# Designing a minibinder for a MarR family regulator

The target was a MarR family winged helix-turn-helix transcriptional regulator from Rhodobacterales.

Target sequence: MSSRKSRIWDAGLDHERRRWPFFWISQVNEAYMRALERRIKPIGIDAPRWRAMMSLYEEDYLSISEIAELSAVKLNTTTKVVQRMIADGLVTTRVRPTDGRVTEVCLTAEGNRLRALAVKEAAFVFEASFGKVPVEDMDRMNALLAGVLEDLRKL

Starting binder: DRRSPREAAEAAMARLMAGSPDGPSLSPDSPEYRRLRAMDAAEFEAFGRRELAELRRFGASNAIIYLFEFFLRISLRKLRREEQ

Every structure and binding change described here came from computer modelling of the interface, and none was measured.

## Helix 4 and the target's hydrophobic surface

We began with N62V/L67V/R81N. Binder N62 had hydrogen-bonded to the backbone of target V133 and touched V135, L67 had rested on target A123 and F126, and R81 had paired with target E59. The combination was predicted to diminish binding sharply, so the starting design remained our template. The variant had no reliable pose, but valine lacks asparagine's hydrogen-bonding group and leucine's reach, and either loss may have mattered.

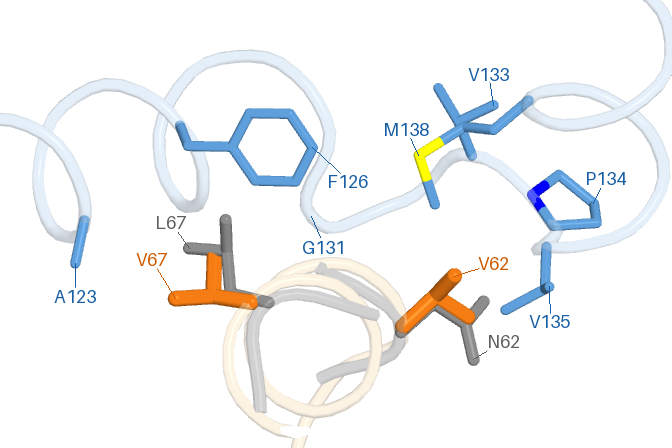
N62V and L67V, laid onto the earlier pose near target V133 and F126, with old side chains gray, new ones orange and target residues blue. Dashes in these pictures mark polar contacts in a single prediction; the text follows the consensus of the predictions, so the two can differ.

Round 2 tried E10F/L67R/F71M. E10 had only grazed target K120, while L67 lay against target A123 and F126, and F71 against Y57 and V119. This was predicted to be very harmful and was discarded. No dependable pose emerged; placing arginine's charge on a hydrophobic patch was one plausible cause.

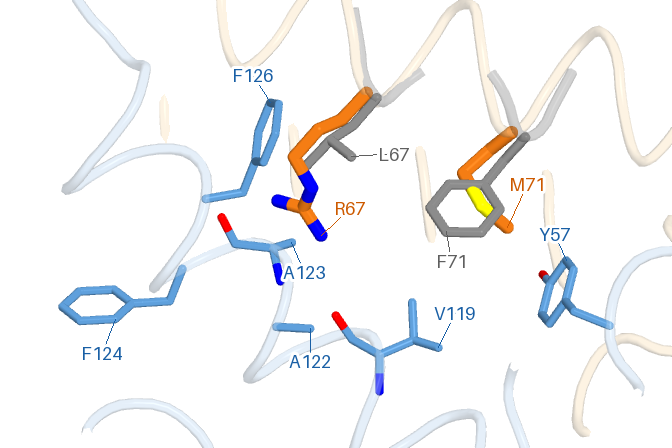
L67R and F71M, superimposed on the earlier pose near target Y57, V119, A123 and F126.

## Helix 1

In round 3 came A14D/M17Q. A14 had made no lasting contact, and M17 had merely brushed target Y57. The pair was predicted to boost binding and became the template. D14 formed a salt bridge with target K120, Q17 settled on target A116, and binder L26 reached target R113, although binder R6 lost its bridge to target E127. An acid facing a lysine probably helped, but the substitutions were not tested separately.

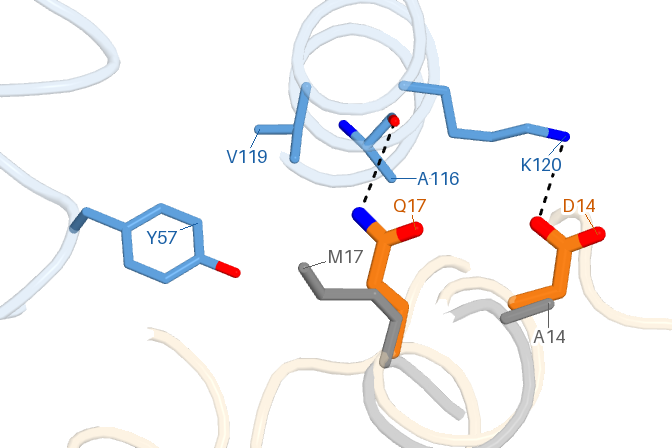
A14D and M17Q beside target K120 and A116.

## The start of helix 4

Round 4 combined Q17F/N62Q/Y66A. Q17 had touched target A116, and N62 had bonded to the backbone of target V133. Y66 had packed against target F126, V135 and M138 while hydrogen-bonding to D139 and N142. Predicted binding diminished greatly, and we kept the template. F17 moved to target V119 and Q62 to the backbone of target V135, but A66 held nothing. Losing both the ring and the hydroxyl of tyrosine seemed the likeliest cost.

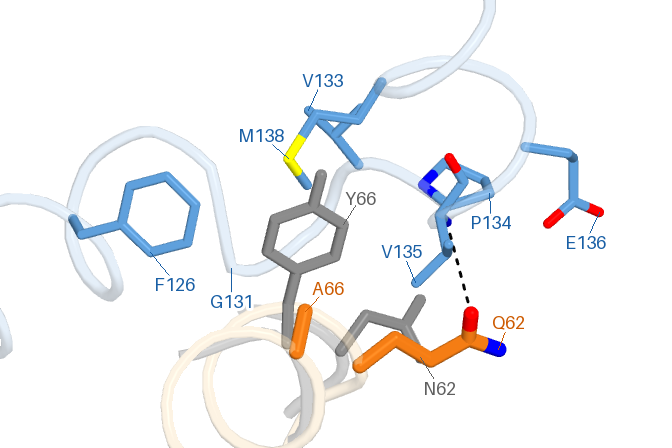
N62Q and Y66A near target F126, V133, V135 and M138.

Round 5 was S61N/Y66F/R81Y. S61 had hydrogen-bonded to target E127 and touched G131, Y66 had its packing and its bonds to target D139 and N142, and R81 barely reached target E58. These changes were predicted to be severely harmful and were dropped. The pose was uncertain. Phenylalanine has no hydroxyl for those bonds, which could have contributed.

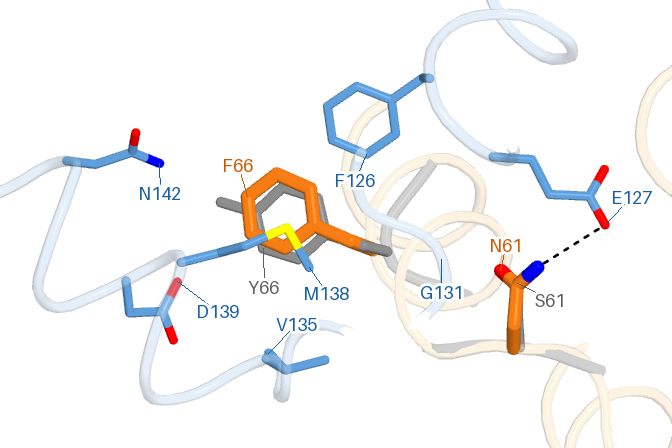
Y66F and S61N near target E127, D139 and N142.

Next we tested Q17F/S61K/A63Y. Q17 had lain on target A116, S61 by target E127 and G131, and A63 against target F126 and F130. The model predicted a steep fall in binding, leaving the template in place. It offered no convincing pose; perhaps tyrosine was too bulky for the space that alanine had filled.

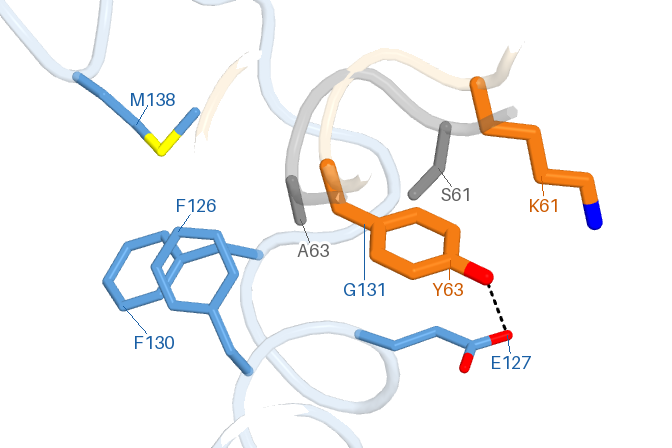
A63Y and S61K near target F126, E127, F130 and G131.

Round 7, Q17M/N62P/A63V, revisited the binder's contacts with target A116, the V133 backbone, and F126 and F130, respectively. It was predicted to be harmful and was set aside. M17 only skimmed target Y57, and P62 target V135. V63 added contacts with target E127 and G131, but binder I64 left E127 and R6 left target F124. The missing hydrogen bond at position 62 may have outweighed the extra packing.

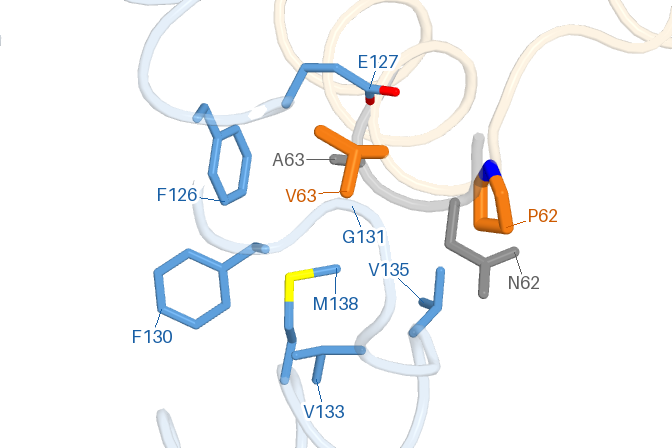
A63V and N62P near target F126, F130, V133 and V135.

For round 8, the substitutions were N62I/Y66F/I74T. N62 and Y66 had supplied hydrogen bonds to target V133, D139 and N142, and I74 had leaned on target Y57 and E58. The set was predicted to diminish binding drastically and was not retained. No pose could be trusted, though removing both polar groups plausibly left little to hold this end of the helix in register.

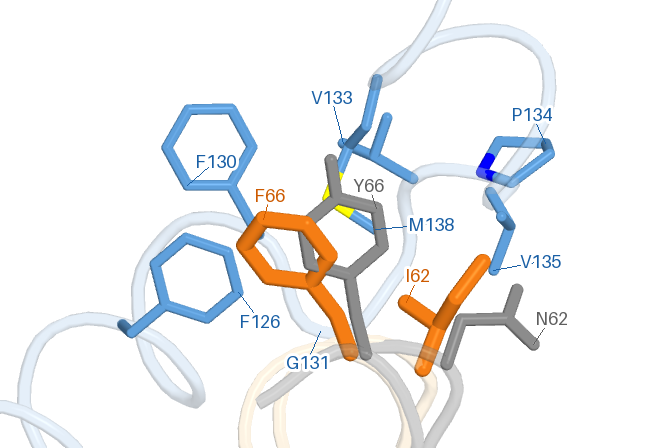
Y66F and N62I, placed on the earlier pose near target F126, V133 and M138.

## Around target F124 and E127

Round 9 introduced R6K/S61N/R77I. R6 had packed on target F124, S61 had bonded to target E127 and touched G131, and R77 had paired with target E58. This was predicted to diminish binding, so the template stood. K6 formed a salt bridge with E127 and N61 kept the hydrogen bond, but I77 hardly touched E58. The lost charge pair or the lost F124 contact could have been responsible.

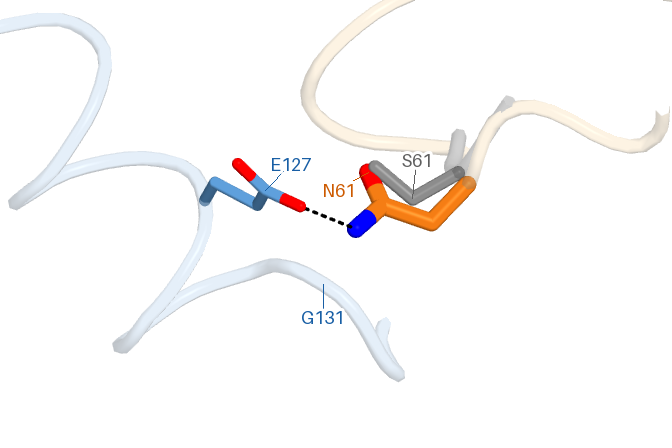
S61N beside target E127 and G131.

Round 10 brought E10I/F58R/I64W. Binder E10 and F58 had no steady partners, and I64 had touched target E127. The trio was predicted to be helpful, and we adopted it as the template. I10 packed on target F124, while W64 covered target A123 and E127 and hydrogen-bonded to the latter. R58 stayed clear of the target. Binder R6 regained its bridge to E127, and A63 traded target F130 for E127. Tryptophan's broad ring and NH donor appeared to suit this mixed surface, though isoleucine on F124 may have shared the credit.

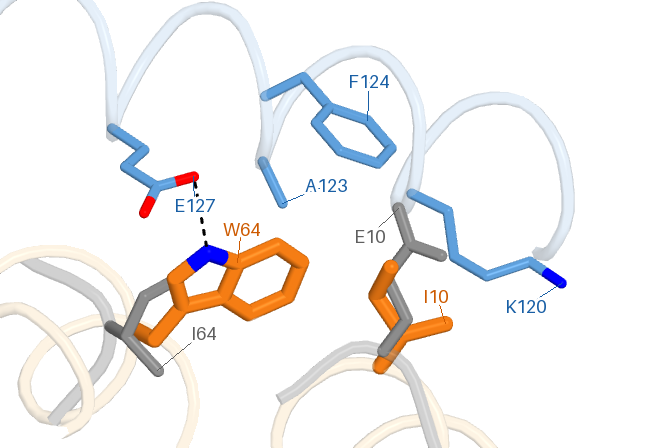
I64W and E10I against target A123, F124 and E127.

## The middle of helix 4

In round 11 we made S25A/Y66R/L67M. S25 had no regular contact, Y66 had spanned target F126, V135, M138, D139 and N142, and L67 had sat on target A123 and F126. The result was predicted to be harmful and was not carried forward. A25 remained free, and M67 kept leucine's partners. R66 still touched F126 and M138 and formed a salt bridge with D139, but lost V135 and N142. A charge pair apparently could not replace tyrosine's fit, although methionine may also have packed less well.

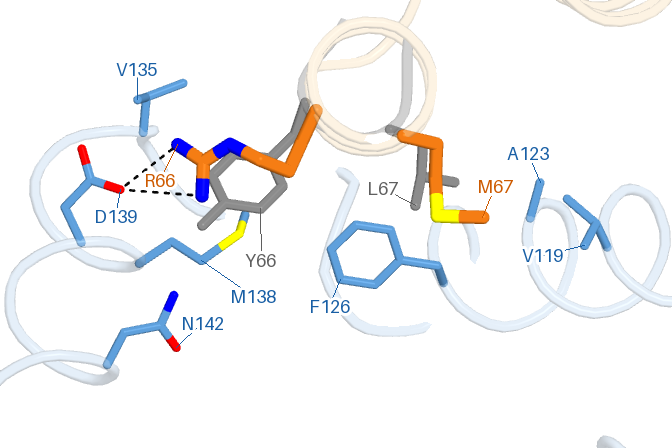
Y66R and L67M near target A123, F126, M138 and D139.

## The binder's loop and helix 3

Round 12 tested P24A/S30D/F47W. P24 had just grazed target N112, and neither S30 nor F47 had steadily touched the target. Together they were predicted to boost binding, giving us a new template. None of the new side chains made a stable contact. Elsewhere, binder R81 paired with target E59, while S61 let go of target E127 and R6 of target F124. The contacts did not explain the gain.

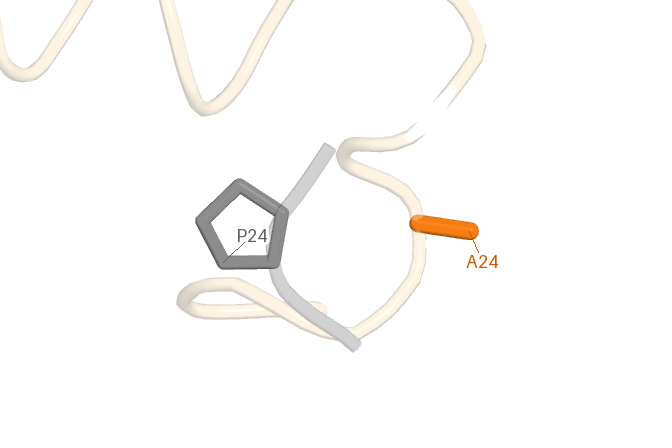
P24A, with the old binder laid onto the new pose and no target residue close enough to draw.

## The target's acidic loop

Round 13 combined L26V/I74V/K78F. L26 had rested on target R113 and A116, and I74 on target Y57 and E58. K78 had bonded to the Y57 backbone, packed on E58 and paired with target D60, despite lying near the positive target R115. A large loss of binding was predicted, and the template stayed. V26 shifted to target N112 and A116, and V74 kept its partners. F78 lay across target E58, E59 and D60 with neither hydrogen bond nor salt bridge, probably a poor match for that acidic stretch.

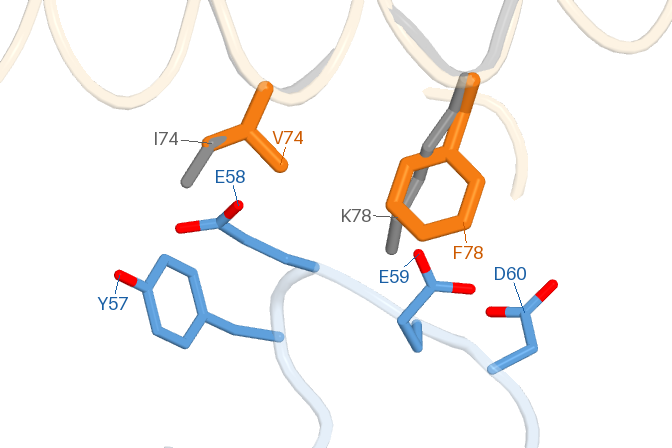
K78F and I74V along target Y57, E58, E59 and D60.

Then came S27A/R81E/E82R. Of the old residues, only R81 had a steady partner, target E59. The changes were predicted to be harmless but offered no gain, so we left them out. A27 and E81 made no lasting contact, and R82 brushed target D60. The bridge to E59 therefore seemed dispensable.

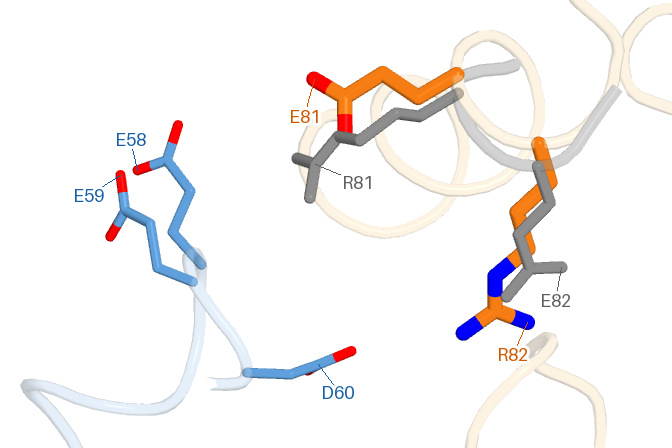
R81E and E82R near target E58, E59 and D60.

Round 15, S27A/E69D/F70Y, changed residues with no steady hold on the target. Predicted binding was essentially unchanged, and so was the template. Only Y70 reached the target, grazing E58, which suggested that these positions tolerated conservative changes.

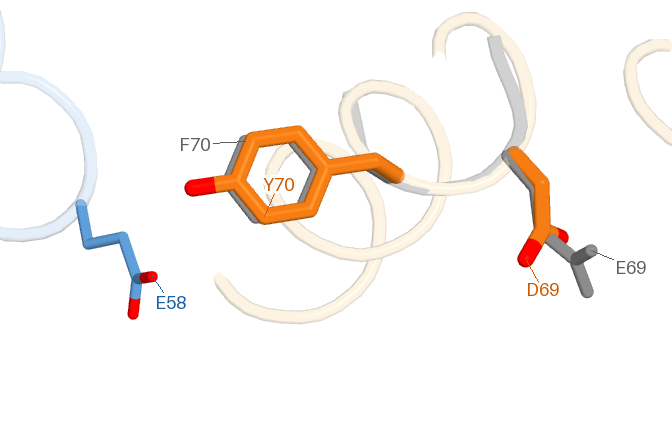
F70Y and E69D near target E58.

Round 16 was D14A/Q17M/K78R. D14 had paired with target K120, Q17 had packed on target A116 and V119, and K78 had engaged target Y57, E58 and D60. This was predicted to diminish binding and was rejected. M17 kept both contacts, but A14 lost the salt bridge, and R78 held only D60. Either loss could have mattered; positive charge alone did not preserve lysine's interactions.

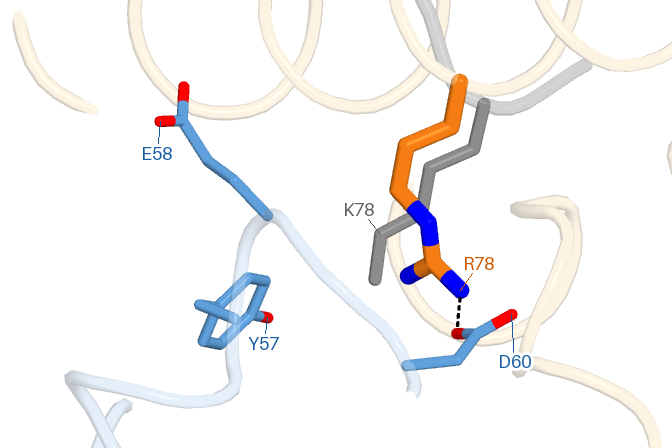
K78R beside target Y57, E58 and D60.

## The whole interface

The best design was the round 12 template, carrying E10I/A14D/M17Q/P24A/S30D/F47W/F58R/I64W. It was predicted to bind far better than the starting design, with a confidently modelled interface.

Final binder: DRRSPREAAIAAMDRLQAGSPDGASLSPDDPEYRRLRAMDAAEFEAWGRRELAELRRRGASNAWIYLFEFFLRISLRKLRREEQ

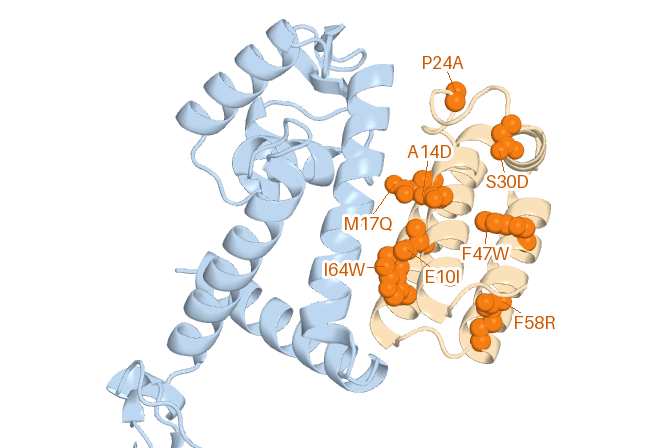
The final complex, with the target pale blue, the binder pale orange and side chains that differ from the start as orange spheres.

Because substitutions came in groups, the preferences at individual positions remained inferences. The predictions favored helix 4 as the main anchor: N62 bonding to the backbone of target V133, a small A63 by target F126, and W64 covering target A123, F124 and E127. They favored Y66 for both its ring and its bonds to target D139 and N142, and hydrophobic L67, F71 and I74 running from target F126 to Y57. At the target's acidic loop, they favored positive R77 and K78, while R81 appeared optional.

Support came from hydrophobic I10 on target F124, acidic D14 opposite target K120, and Q17 and L26 around target A116. The predictions argued against replacing N62 or Y66, enlarging A63, shortening or charging L67, and putting an aromatic ring in place of K78.